# Mutating a minibinder against an Rrf2 family regulator

The target is an Rrf2 family transcriptional regulator from Planctomycetia, possibly a single domain of it.

Target sequence: MWPSLHGGLTMHISAKTEYACVAILELASRFSDNAPVRIKDIAERHGIPNRFLVQILLQLKGAGLVISIRGASGGYRLAHSPKDISLGQVMAIVDGHANEVFQNSENSTPLSSVLLATWNQMLSQQTSQLHKISIADLLERSHGQSEAMYYI

The binding site includes a helical face carrying target R51, V54, Q55, L58, Q59, K61 and G62. It also takes in R38 to K40 and a loop, flanked by strands, running from S68 to Y76. The 93-residue binder meets it mainly with a β-sheet.

Starting binder: SEEEKEILEILEKIKNIVEEEAKKVGVKIEGAFAFVSPDGDRTYYVAFFEDPEEAEKLGEKLEEKFKEEFGSEKYEVYYIDDYVVVERFKEEQ

Predicted complex (target, then binder):
Amino acid sequence: MWPSLHGGLTMHISAKTEYACVAILELASRFSDNAPVRIKDIAERHGIPNRFLVQILLQLKGAGLVISIRGASGGYRLAHSPKDISLGQVMAIVDGHANEVFQNSENSTPLSSVLLATWNQMLSQQTSQLHKISIADLLERSHGQSEAMYYI
Amino acid sequence: SEEEKEILEILEKIKNIVEEEAKKVGVKIEGAFAFVSPDGDRTYYVAFFEDPEEAEKLGEKLEEKFKEEFGSEKYEVYYIDDYVVVERFKEEQ
């Protein structure tokens, strides 16, 4: 376990989760094109290992967030509009049940129970906020970021 | 665990069918990997090829083979670009 400064609550985002969210954003940016996005295009543009990206997209397909188009020129598309997919949804599919604090001590006491409940309430609030952020929201923010840079 | 043993047996069956059919159609598997979905409901076997035509050739053969042996509800086989996927669904029906 790596040490931290213990200055506050930290959120850990795995490489797999980061790559999944970036892949969804790429697919969302091309949602209106009606053409499949090839794995190689996503991998090269965002620096994601090919085999890892295949695994990620198959998980997202199994969860119903993307669809695959078969064939030599095939690839992936979002199954739903970017406004109907949340950041929290994507993260939950890839991470599973990674966002809970469990008791390490052998005994449950009223004091330790209150502490665990408080921690889990804060993590639940964090999760709730992630589910309020749509992929469309993130895309719109990225366009605003690019336009601001060009005006400088 | 017993779940891990069952998954490994399923993957071995898939691997054997894939390798046998690859020999019959004359394509070389460049690499393969497998994984299970986080919820445990889906098992994936992925085989890679040098070019998409090899993936297509084997993928079409495997689709027929798995449908013949297991029907249409337990497995889905497809190919995309230069890889073939065999997806197995956990039985719920």

All structures and outcomes here come from computation, not laboratory measurement. Each design is compared with the working design, the best one so far.

## Design 1: D81E

Binder D81, in a loop, forms salt bridges with target R38 and K40 and a backbone hydrogen bond with G71. What does a longer acid do?

Prediction: The design binds more tightly, and D81E enters the working design. E81 keeps the G71 bond but trades the salt bridges for contact with R38 and I39 and hydrogen bonds to the I39 and K40 backbone. The extra methylene probably brings the carboxylate within reach of that backbone.

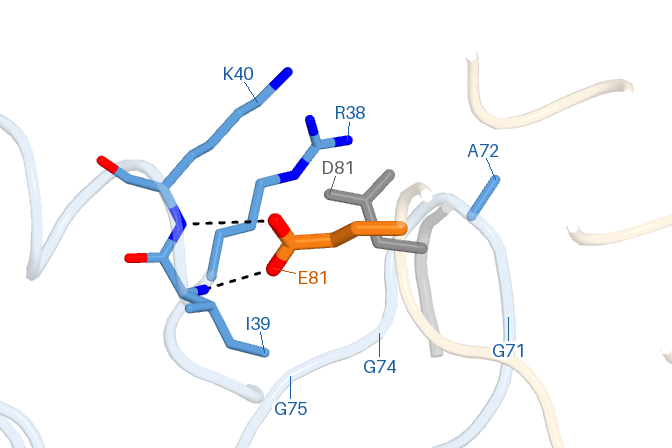
D81E near target R38, I39, K40 and G71, with the old side chain gray, the new one orange and target residues blue. Throughout, dashed lines are the polar contacts of just the one model drawn; some don't hold up in repeat predictions, and the text doesn't count them.

## Design 2: F48L

On the binder's second strand, F48 rests against target R51 and V54. Can leucine stand in for the ring?

Prediction: Binding is about the same, and F48 stays. L48 makes no lasting contact with the target, which suggests that the ring contributes little.

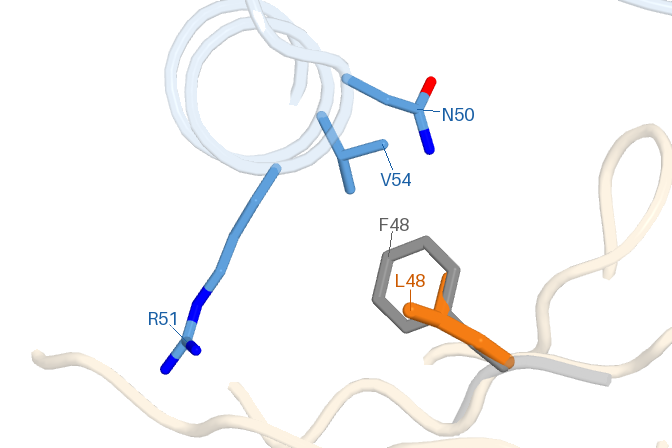
F48L beside target N50, R51 and V54.

## Design 3: E81F

Binder E81 touches target R38 and I39 and hydrogen-bonds to the I39 and K40 backbone. How does phenylalanine fare here?

Prediction: This is expected to be a weaker binder, so E81 remains. F81 retains the R38 contact and the backbone bond to target G71, but loses the bonds to I39 and K40. The likely cause is that its ring cannot replace the carboxylate as an acceptor.

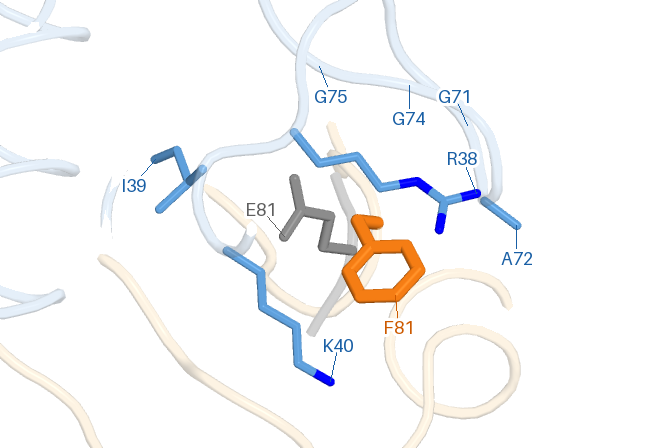
E81F with target R38, I39, K40 and G71.

## Design 4: I80F

I80, on the binder's third strand, nestles against target I69, G74 and Y76. What follows from a larger hydrophobic group?

Prediction: The design binds more weakly and is set aside. F80 touches target I39, R70 and Y76, while binder E76 loses its salt bridge to target K61 and binder F48 leaves target V54. The ring may be too bulky, shifting the sheet.

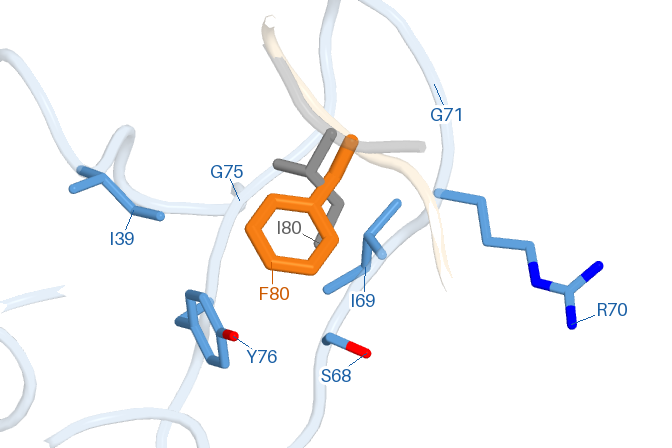
I80F among target I39, I69, R70 and Y76.

## Design 5: E30R

E30, on the binder's first strand, only grazes target R51. Does reversing its charge matter?

Prediction: There is no appreciable change in binding, and E30 is kept. R30 has no persistent target contact, so the position seems too peripheral for its charge to count.

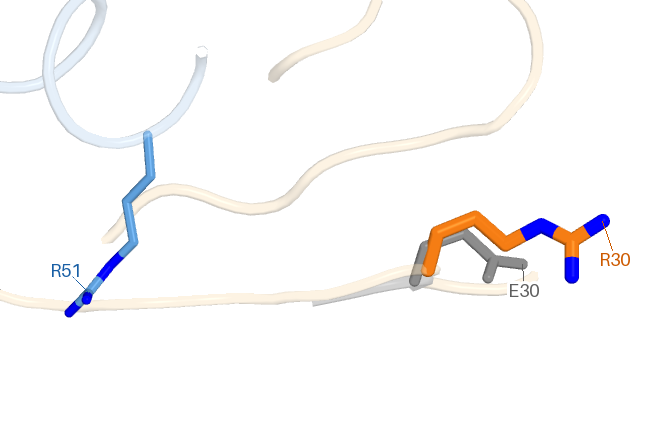
E30R near target R51.

## Design 6: F35H

Binder F35, also on the first strand, lies against target Q55 and L58. What happens with histidine?

Prediction: The mutant binds worse and is dropped. H35 touches Q59 instead, and binder Y83 loses its hydrogen bond to target Y76. A polar ring is probably a poorer partner for the nonpolar L58.

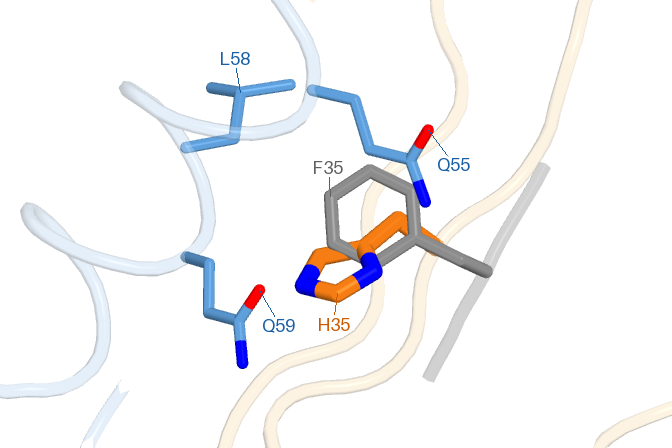
F35H with target Q55, L58 and Q59.

## Design 7: Y44K

Y44, on the binder's second strand, leans on target L58. How does lysine compare?

Prediction: Binding is far weaker, so Y44 stays. K44 still touches L58 and hydrogen-bonds to its backbone, while the salt bridge from binder E76 to target R70 disappears. These contacts do not explain so large a drop. Possibly a flexible, charged chain covers L58 less well than a ring.

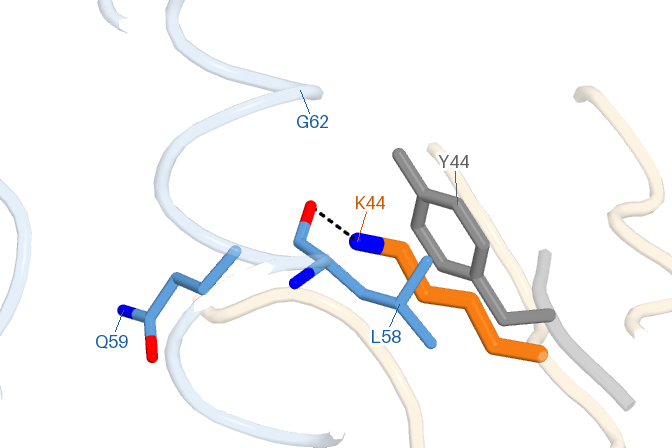
Y44K beside target L58, Q59 and G62.

## Design 8: I80W

Binder I80 again starts against target I69, G74 and Y76. What does tryptophan do there?

Prediction: A weaker binder is expected, and I80 is retained. W80 touches target I39 and Y76, and the binder loses the same K61 salt bridge and V54 contact as with phenylalanine. The repetition suggests limited room.

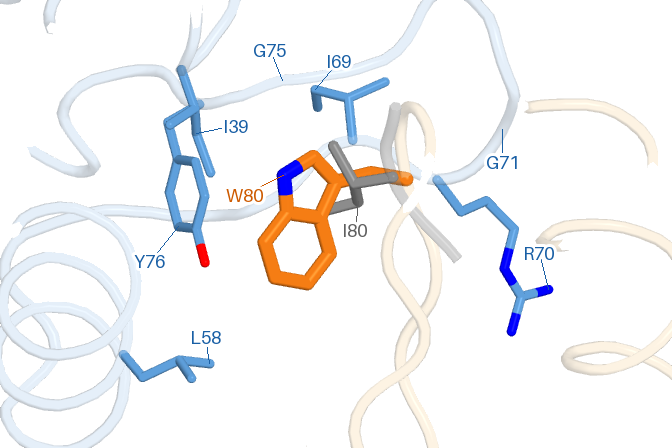
W80 replacing I80 near target I39, I69 and Y76.

## Design 9: T43I

T43 sits on the binder's second strand without any regular target contact. Does isoleucine make a difference?

Prediction: Binding is essentially unchanged, and T43 stays. I43 does not engage the target either, presumably because this side chain points away from it.

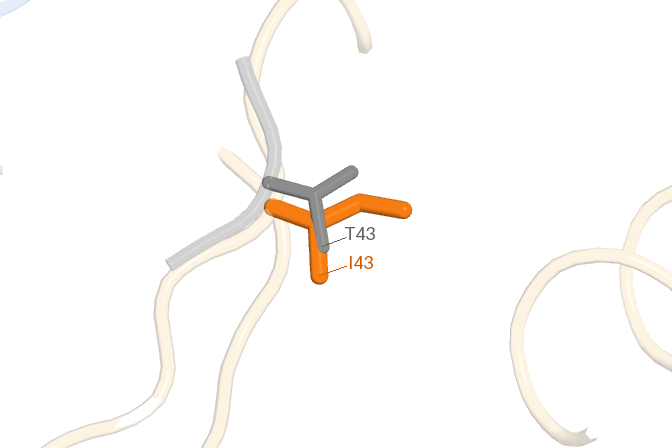
T43I, with no target residue close enough to be drawn.

## Design 10: Y79W

Y79, on the binder's third strand, touches target G71 and shares a backbone hydrogen bond with it. What is the effect of a larger ring?

Prediction: The design binds better, and Y79W joins D81E in the working design. W79 keeps the backbone bond and lies against target R70. Binder Y78 gains contact with target L58 and swaps its hydrogen bond to K61 for packing, while binder E76 loses its R70 salt bridge. The broad indole plausibly suits arginine's long chain and flat, charged tip.

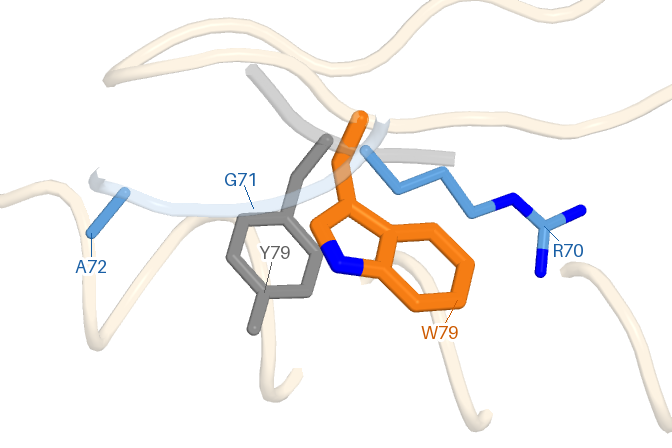
Y79W next to target R70, G71 and A72.

## Design 11: E87K

E87, on the binder's fourth strand, forms a salt bridge with target K61. What does the opposite charge do?

Prediction: The mutant binds more weakly, so E87 remains. K87 loses the bridge and only brushes target G62. An attraction to K61 has probably become a repulsion.

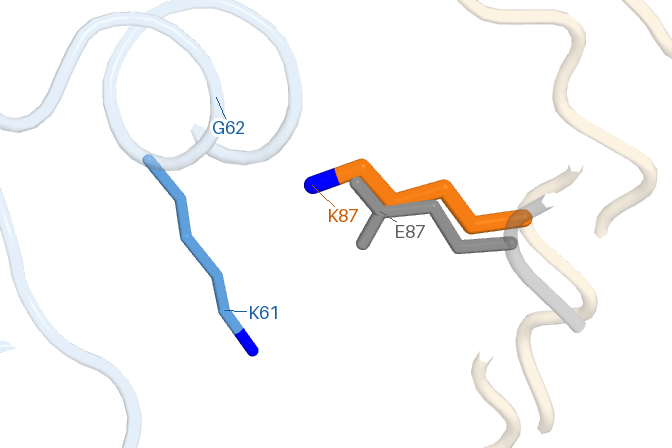
E87K near target K61 and G62.

## Design 12: F48Y

Binder F48 now rests against target R51. Does adding a hydroxyl change anything?

Prediction: The two designs bind about equally, and F48 is kept. Y48 preserves the contact and adds a hydrogen bond to R51, which may be worth little if water offers similar bonds.

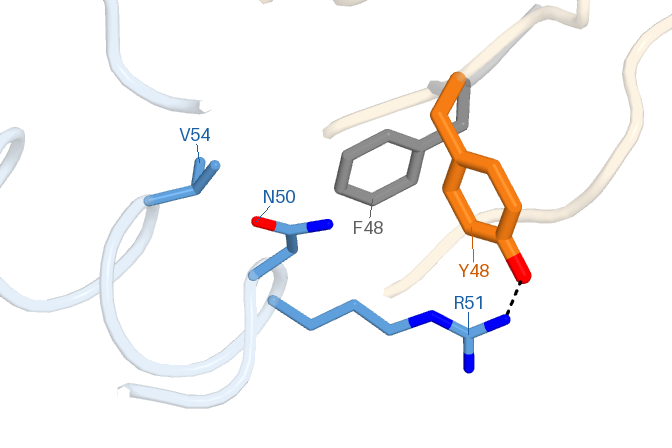
F48Y beside target N50, R51 and V54.

## Design 13: F35V

Binder F35 contacts target Q55 and L58. How does the smaller valine compare?

Prediction: Binding stays much the same, and the mutation is not carried forward. V35 touches Q55, L58 and Q59. Taken with the histidine result, this suggests that nonpolar character matters more here than a ring.

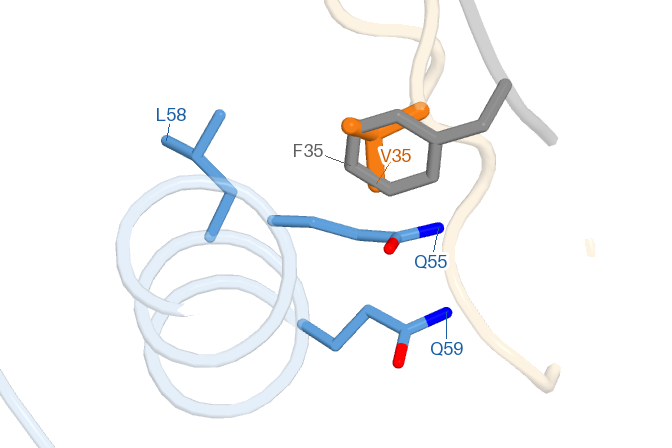
F35V with target Q55, L58 and Q59.

## Design 14: E76M

Binder E76, on the third strand, forms a salt bridge with target K61. What if uncharged methionine takes its place?

Prediction: There is little difference in binding, and E76 stays. M76 makes only glancing contact with K61. The bridge seems dispensable, perhaps because binder E87 still pairs with that lysine.

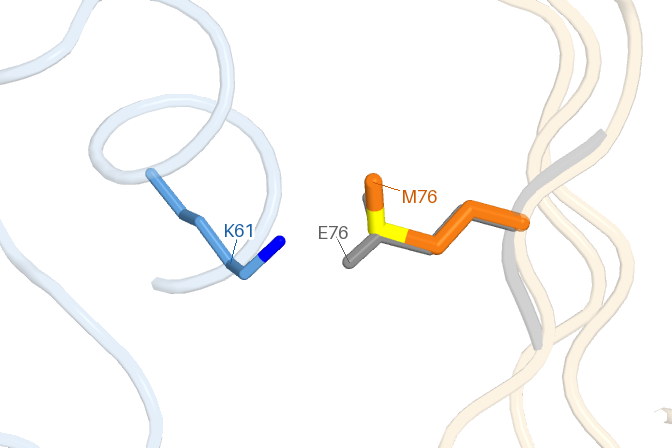
E76M near target K61.

## Design 15: I80T

Binder I80 now sits against target S68, G75 and Y76. What does a smaller, polar residue do?

Prediction: The design binds worse and is not adopted. T80 hydrogen-bonds to the backbone of target I69 and G75 but gives up isoleucine's packing. The new bonds apparently do not repay the lost nonpolar contact.

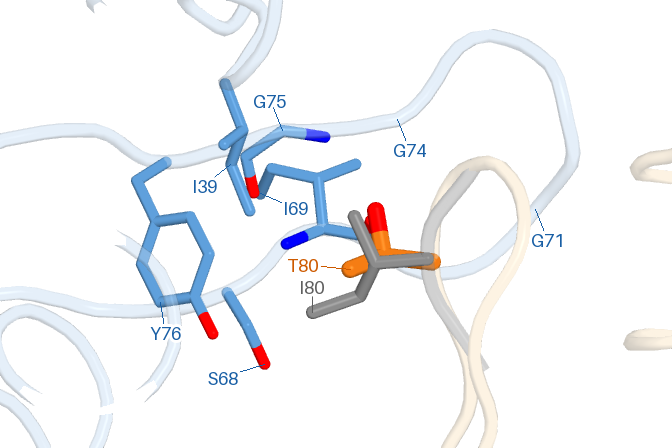
I80T among target S68, I69, G75 and Y76.

## The final design

The best design overall carries D81E and Y79W. It is predicted to bind far more tightly than the starting binder, and its interface is modelled with confidence.

Final binder: SEEEKEILEILEKIKNIVEEEAKKVGVKIEGAFAFVSPDGDRTYYVAFFEDPEEAEKLGEKLEEKFKEEFGSEKYEVYWIEDYVVVERFKEEQ

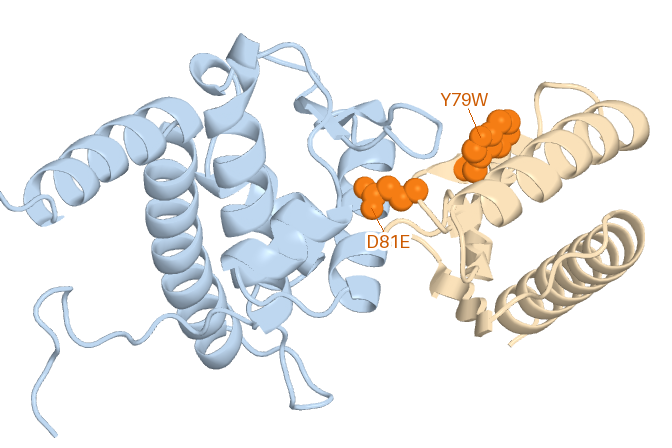
The final complex, with the target pale blue, the binder pale orange and the side chains that differ from the start as orange spheres.

## What this target wants from a binder

The predictions favor a close fit of binder positions 79 to 81 to the target's loop, with backbone hydrogen bonds to G71. Position 79 prefers tryptophan to tyrosine, lying against target R70. Position 80 suits the medium-sized, nonpolar isoleucine beside target Y76. Position 81 does best with glutamate, which reaches the backbone at target I39.

Along the target's helix, they favor tyrosine at binder 44 and a nonpolar residue at 35, both against L58, and glutamate at 87 facing K61. Binder F33, Y78, Y83 and V85 also contact this face, but were not varied. Positions 30, 43, 48 and 76 tolerate the mutations tried, without predicted gain.

The substitutions to avoid, by these predictions, are large rings or threonine at 80, phenylalanine at 81, histidine at 35, lysine at 87 and, above all, lysine at 44.